Nanobody substitutions against a Bacteroidota NUDIX hydrolase

The target is a NUDIX hydrolase from Bacteroidota, possibly one domain of a larger protein. The site consists mostly of loops, and the binder is a 114-residue nanobody.

Target sequence: MAYPQNIKVTVDAVVFGYQREDLQVLLIQRKNDPFQGKWALPGGFVEDDEALDTAAARELEEETGVHTSNLTQLYTFGKPERDPRARAISVAYYTEVDQSEINPQAATDAAETRWFSTRKLPELAFDHAEILAKAKEAFLNR

Starting nanobody: QVQLVETGGGLVQPGGSLRLSCTASGFTFSLNGMTWYRQAPGKQRELVAVIGILGKYTNYTDSVRGRFTISRDNTKNMVYLQMNSLKPEDTAVYYCNVPLFDSWGQGTQVTVSS

Here is the predicted structure of the unmutated complex.
Amino acid sequence: MAYPQNIKVTVDAVVFGYQREDLQVLLIQRKNDPFQGKWALPGGFVEDDEALDTAAARELEEETGVHTSNLTQLYTFGKPERDPRARAISVAYYTEVDQSEINPQAATDAAETRWFSTRKLPELAFDHAEILAKAKEAFLNR
Amino acid sequence: QVQLVETGGGLVQPGGSLRLSCTASGFTFSLNGMTWYRQAPGKQRELVAVIGILGKYTNYTDSVRGRFTISRDNTKNMVYLQMNSLKPEDTAVYYCNVPLFDSWGQGTQVTVSS
């Protein structure tokens, strides 16, 4: 018996930076439903002919203007209802950038982009709070 | 070809109830979340309710929370909206939607009037 499978793959990028001793993360504000107005990690769907790390870098640049070639794959998040739009899994990445050399700006699916202290995070879309928590653990233990 | 057909609209008095249905075809229904939207005359389309692929995740706009219930039947490829305690401000055309395909039905009119 064939098992029909029409599952989407997304990528999400956790971009860290320090302001003095404060570890911060770069977030985008969602422009559209679901979660309109909520903050989220930069990310999106992987294209048909696209490698995962290429997708992560592309989505990060498209949504924030941040360019980096140093994304580390973190973990795969696959709970069935993590994305209310469809059955979608996310392959998450993380990196650190020099916040002083970056001037992020919002793009197509974001109303705004902003740095937040990892100690005072806004309410996040999807399962992005879980992704960020895992990324922070991995980042601080490297 | 994605097709969505809404039914169950009508005229109802304030405090009444209606159950909307949406029949879906042309895609793998059980792997896609479903959404109800509504549009009142002269207003933009607004989100009403969202349901995840298993029917366990649901969410509602504040103005309908506690009064409306979204559900789905993956064996029949249907999504439902049970609307209780209807108010005149619920008057609108109601649409079901598959967000990832940006696909919409023709809508069904709900009118709440004395």

Numbering runs sequentially along each chain, without an antibody scheme. Initially, the nanobody's CDR1 meets target Asn6, Arg85 and Arg87, while CDR2 lies along the target's Pro80 to Arg87 loop. CDR3 reaches that loop and the target's strand residues Lys8 and Phe45. All structures and outcomes here are computed predictions, plausible but untested.

Step 1. T28K with K56Q ranks better than the start. In CDR1, Lys28 grazes target Asn6 as threonine did and also brushes Pro4. In CDR2, Gln56 keeps the hydrogen bond from its backbone to target Glu81. These small differences don't explain the gain, but both substitutions enter the working design.

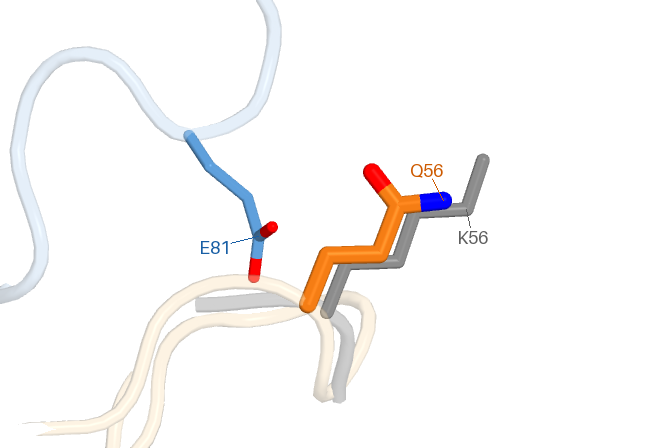
K56Q beside target Glu81, with the old side chain gray, the new one orange and the target blue. In every panel, a dashed line is a polar contact in that particular model; only those that persist from model to model count as bonds in the text.

Step 2. G52E and Y57F, both in CDR2, rank far worse, with no reliable placement on the target. In the working design, Gly52 skims target Glu81 and Pro84, while Tyr57 rests against target Phe35 and Pro84. A glutamate might crowd this spot or repel Glu81, though losing the tyrosine hydroxyl could also matter.

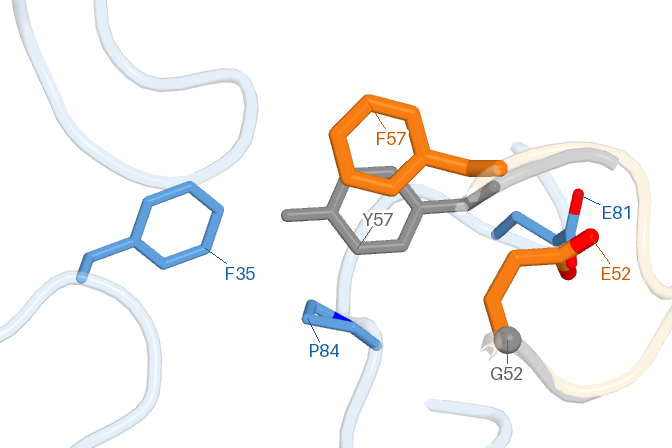
G52E and Y57F overlaid on the earlier pose, with target Phe35, Glu81 and Pro84.

Step 3. L31Q plus V50E leaves the ranking about level and is not kept. In CDR1, Gln31 gains a hydrogen bond to target Asn6 but gives up leucine's packing and backbone bond with target Arg87. CDR2 position 50 stays marginal, and binder Ile53 and Leu54 stop packing against target Pro80. The gain may offset the losses.

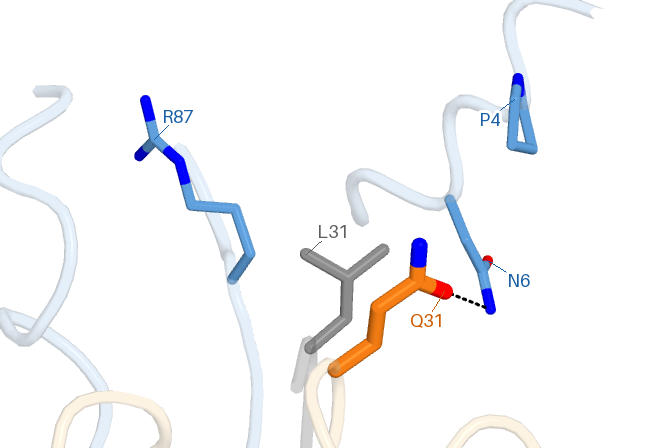
L31Q near target Pro4, Asn6 and Arg87.

Step 4. G52Y with Y57F is expected to hurt badly, and no dependable complex emerges. Tyrosine is uncharged, so repulsion from target Glu81 cannot explain both this result and step 2. Crowding at binder position 52 fits both, but so does the shared Y57F.

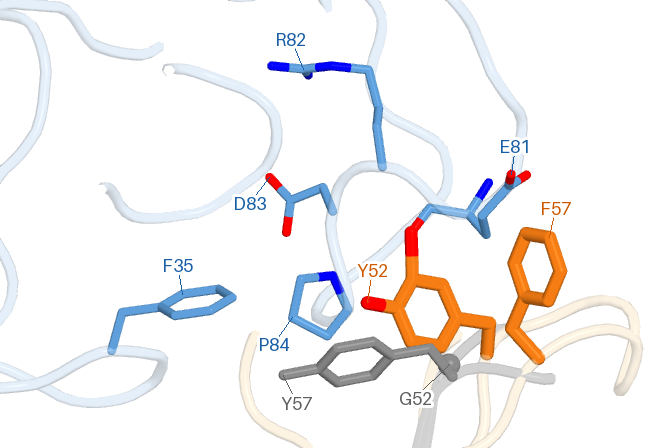
G52Y and Y57F with target Phe35 and Glu81 through Pro84.

Step 5. K28D and N32I, both in CDR1, make little difference to the ranking. Asp28 still grazes target Asn6, and Ile32 is as loosely engaged with target Arg85 and Ala86 as asparagine was. Elsewhere, binder Leu100 loses packing against target Lys8 and Ala86. Light contact may be why these CDR1 positions tolerate such different chemistry. Neither substitution is kept.

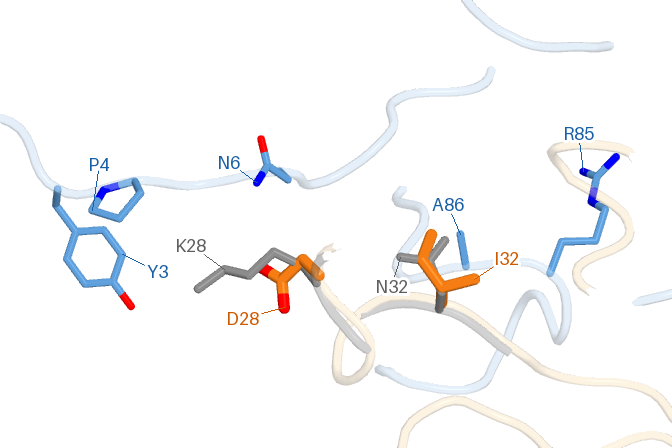
K28D and N32I near target Pro4, Asn6, Arg85 and Ala86.

Step 6. With G52R and I53Q, the design ranks far worse and its position becomes uncertain. Binder Ile53 had supplied a nonpolar surface against target Pro80, Ala86 and Arg87. Polar glutamine may suit that patch less well, while arginine adds considerable bulk next door.

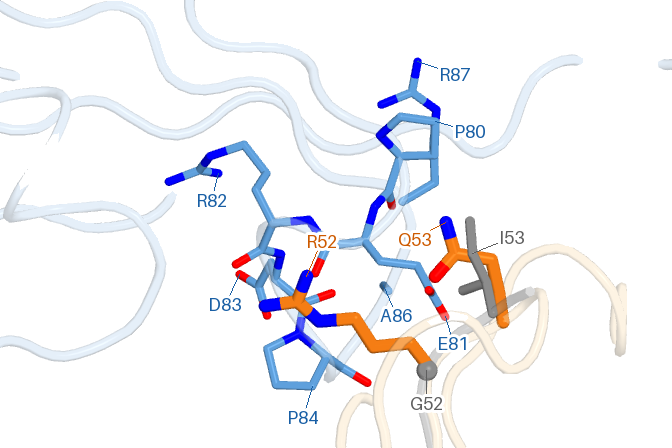
G52R and I53Q overlaid on the earlier pose, along target Pro80 through Arg87.

Step 7. G33Y with L54E ranks far worse, leaving no trustworthy contacts to inspect. In the working design, Gly33 of CDR1 forms a backbone-to-backbone hydrogen bond with target Arg85, and Leu54 of CDR2 leans on target Pro80 and Glu81. A ring could obstruct the close backbone approach, and glutamate would put like charges together.

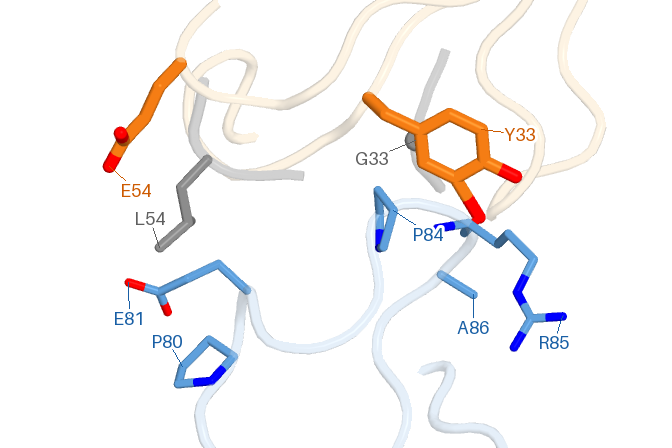
G33Y and L54E near target Pro80, Glu81 and Arg85.

Step 8. V50Y and G55K together are expected to hurt greatly, and the nanobody finds no convincing fit. Binder Val50 had only brushed target Pro84, while Gly55 bonded through its backbone to target Glu81. Tyrosine may be too large, or the CDR2 turn may need glycine's flexibility.

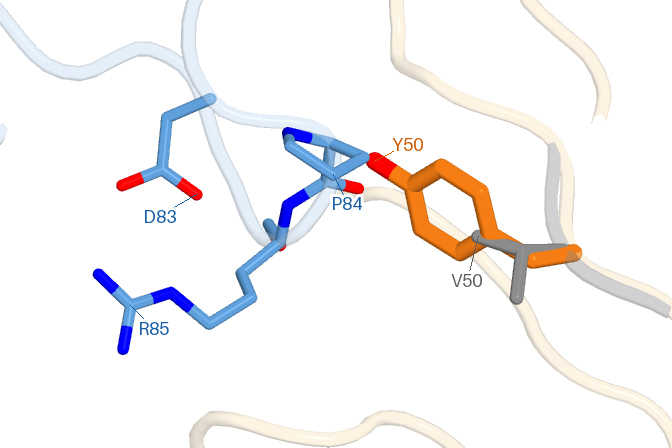
V50Y overlaid on the earlier pose, with target Asp83, Pro84 and Arg85.

Step 9. Combining K28H, G33A, L54Y and G55L ranks far worse, with the complex unresolved. Three of the replaced residues had made backbone hydrogen bonds: Gly33 to target Arg85, and Leu54 and Gly55 to target Glu81. Larger side chains could disturb that geometry, but no single substitution can be blamed.

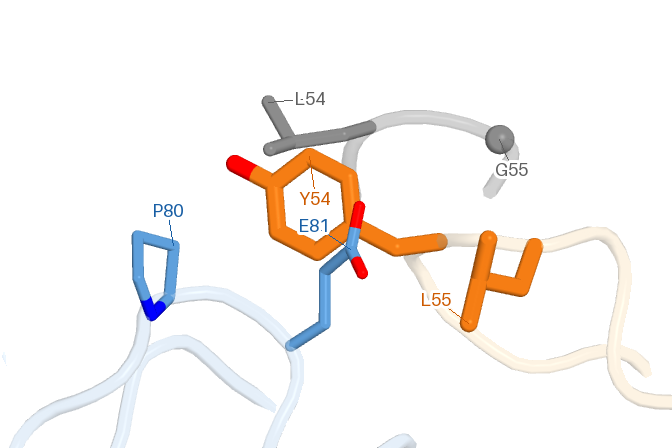
L54Y and G55L beside target Pro80 and Glu81.

Step 10. K28L paired with G52N ranks far worse and cannot be placed reliably. Binder position 28 is peripheral and has tolerated other residues, so suspicion falls on Gly52. Even a modest, neutral side chain may not fit beside target Glu81 and Pro84.

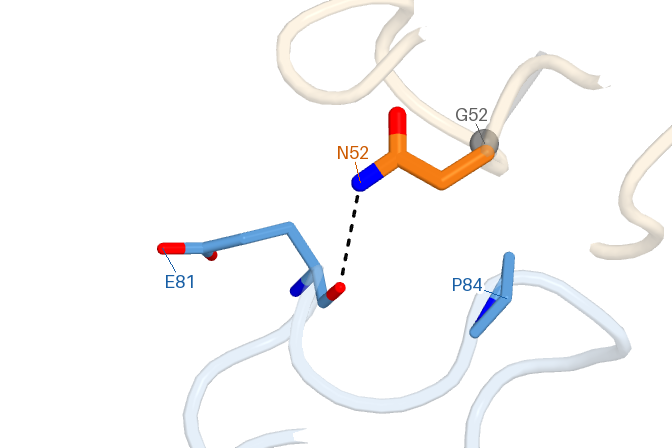
G52N beside target Glu81 and Pro84.

Step 11. L54M with L100P is expected to hurt severely, and no clear arrangement is predicted. Leu100 in CDR3 had nestled among target Lys8, Phe45, Arg85 and Ala86. Proline has less reach and constrains the backbone, which could undo that packing. Methionine may also fit target Pro80 and Glu81 less well than leucine.

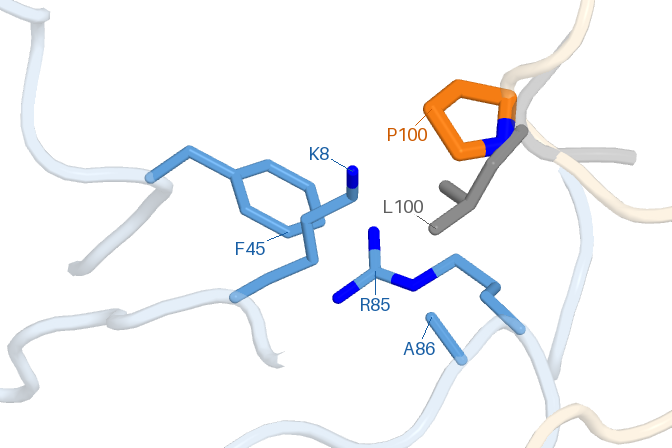
L100P among target Lys8, Phe45, Arg85 and Ala86.

Step 12. I53Y and P99M rank far better, and both join the working design. Binder Tyr53 retains isoleucine's packing against target Ala86 and Arg87, hydrogen-bonds to the backbone of Pro80, and pairs its own backbone with that of Pro84. In CDR3, Met99 lies against target Arg85, where proline had no lasting contact. Binder Gln56 engages target Glu81 more fully and binder Tyr57 reaches target Pro34, although Leu31 lets go of target Arg87 and Leu54 loses its bond to target Glu81. The longer side chains plausibly improve the fit, but their contributions cannot be separated.

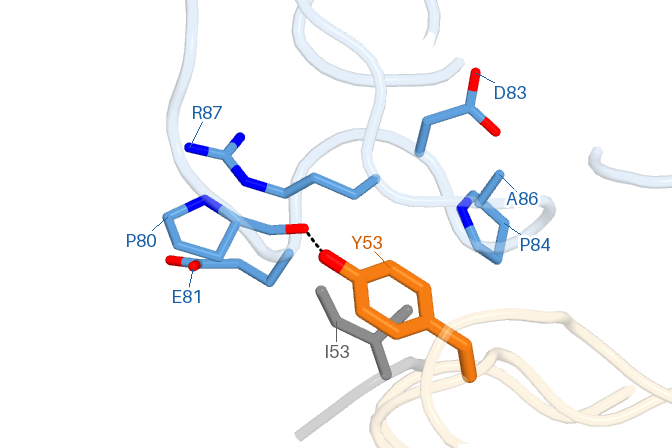
I53Y with target Pro80, Glu81, Pro84, Ala86 and Arg87.

Step 13. L31W plus L100T ranks worse than the updated working design. Tryptophan contacts target Asn6 just as leucine did, gaining no partner for its size. Thr100 keeps target Arg85 but loses Phe45, and binder Asn59 loses a hydrogen bond to target Asp33. Threonine is probably too short and polar to replace leucine against the aromatic ring.

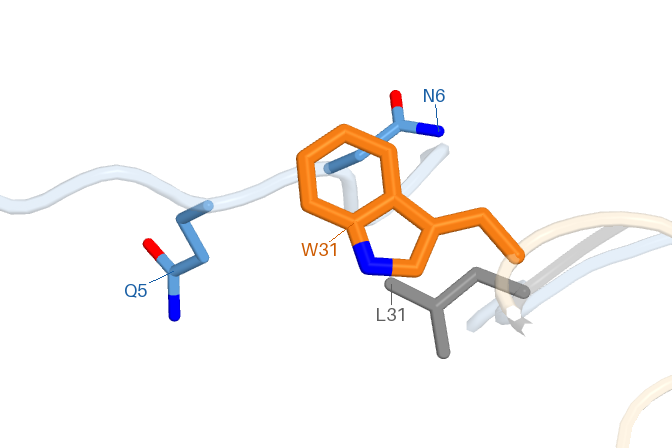
L31W beside target Gln5 and Asn6.

Step 14. K28I, N32S, V50T and F101E are together expected to help, and all four are carried forward. Binder Thr50 packs against and hydrogen-bonds to target Asp33, where valine had no steady contact. Threonine offers nearly the same shape with a hydroxyl suited to a carboxylate. Ile28 sits more closely against target Asn6 than lysine did, Ser32 still only grazes target Arg85, and position 101 stays off the interface. Binder Tyr53 also shifts a hydrogen bond from target Pro80 to Glu81, as Gln56 loses one there. The contacts point to Thr50 and Ile28, though neither is tested alone.

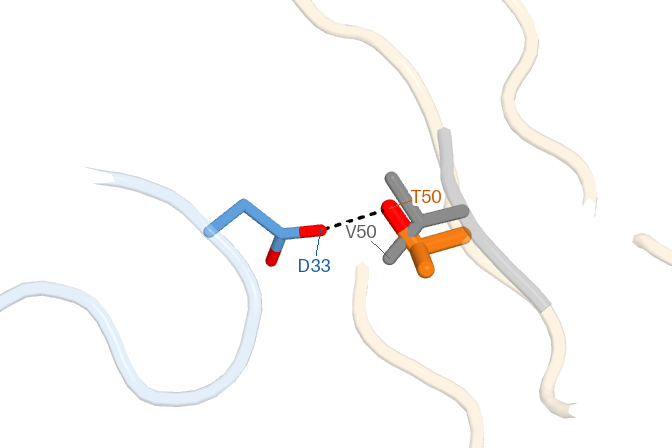
V50T beside target Asp33.

Step 15. With L54K and Y57M, the ranking is far worse. Binder Lys54 stays against target Glu81 but loses leucine's backbone bond to it and the contact with Pro80. Met57 still touches target Phe35 and Pro84, but lacks tyrosine's Pro34 contact and hydrogen bonds to Phe35 and Glu81. Binder Thr50 and Gly55 lose their bonds too. Any attraction between lysine and Glu81 apparently cannot make up for the loosened CDR2 network.

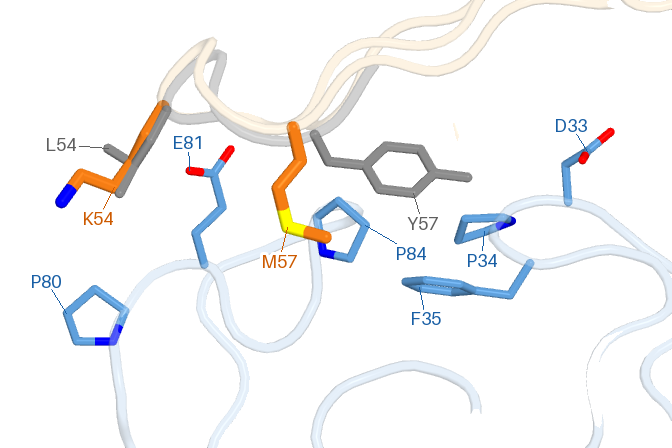
L54K and Y57M with target Pro34, Phe35, Pro80, Glu81 and Pro84.

Step 16. G33V, T50R, G52F and L54Y rank far worse, yielding no credible complex. Bulk replaces the binder glycines next to target Arg85, Glu81 and Pro84, and arginine removes the hydroxyl facing target Asp33. Tyrosine also displaces the leucine against target Pro80. Crowding is a reasonable guess, though its source is unclear.

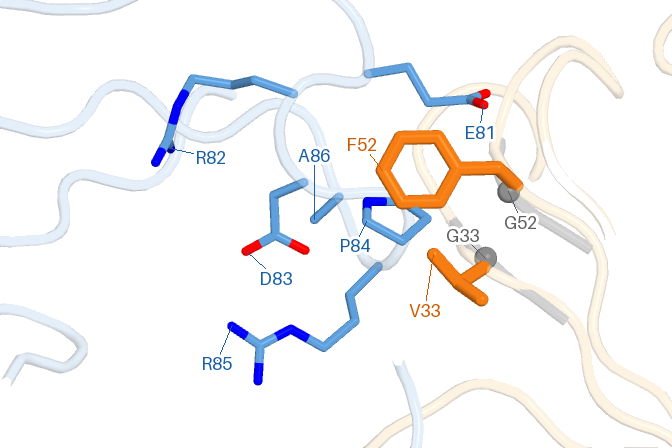
G52F and G33V overlaid on the earlier pose, along target Glu81 through Ala86.

The best design comes from step 14. It carries T28I, N32S, V50T, I53Y, K56Q, P99M and F101E, ranks far better than the start, and has a confidently predicted interface.

Final nanobody: QVQLVETGGGLVQPGGSLRLSCTASGFIFSLSGMTWYRQAPGKQRELVATIGYLGQYTNYTDSVRGRFTISRDNTKNMVYLQMNSLKPEDTAVYYCNVMLEDSWGQGTQVTVSS

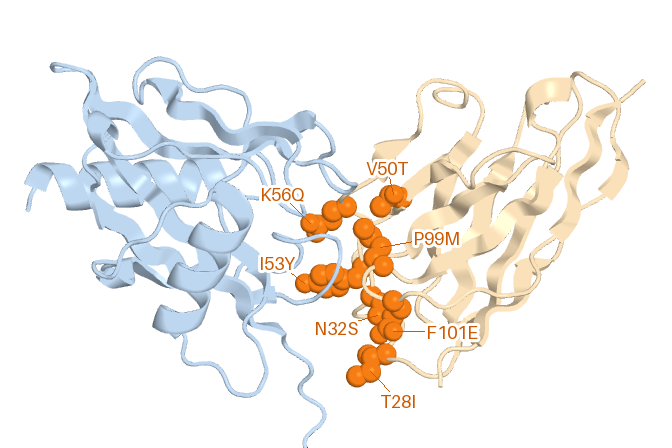
The final complex, with the target pale blue, the nanobody pale orange and side chains that differ from the start as orange spheres.

The predictions favor a binder whose CDR2 backbone, from positions 53 to 57, hydrogen-bonds to target Glu81. Tyrosines at 53 and 57 combine packing with further hydrogen bonds, and leucine at 54 covers target Pro80. Small polar side chains, Thr50 and Asn59, suit target Asp33. Nonpolar ones complete the interface: Ile28 and Leu31 against target Asn6, Met99 against target Pro34 and Arg85, and Leu100 against target Lys8, Phe45 and Arg85.

They also favor keeping binder Gly33, Gly52 and Gly55, and disfavor replacing Leu54, Tyr57 or Leu100. Every variant altering one of these ranks worse, usually by a lot, although always alongside other substitutions. Binder positions 28 and 32 appear more open to variation.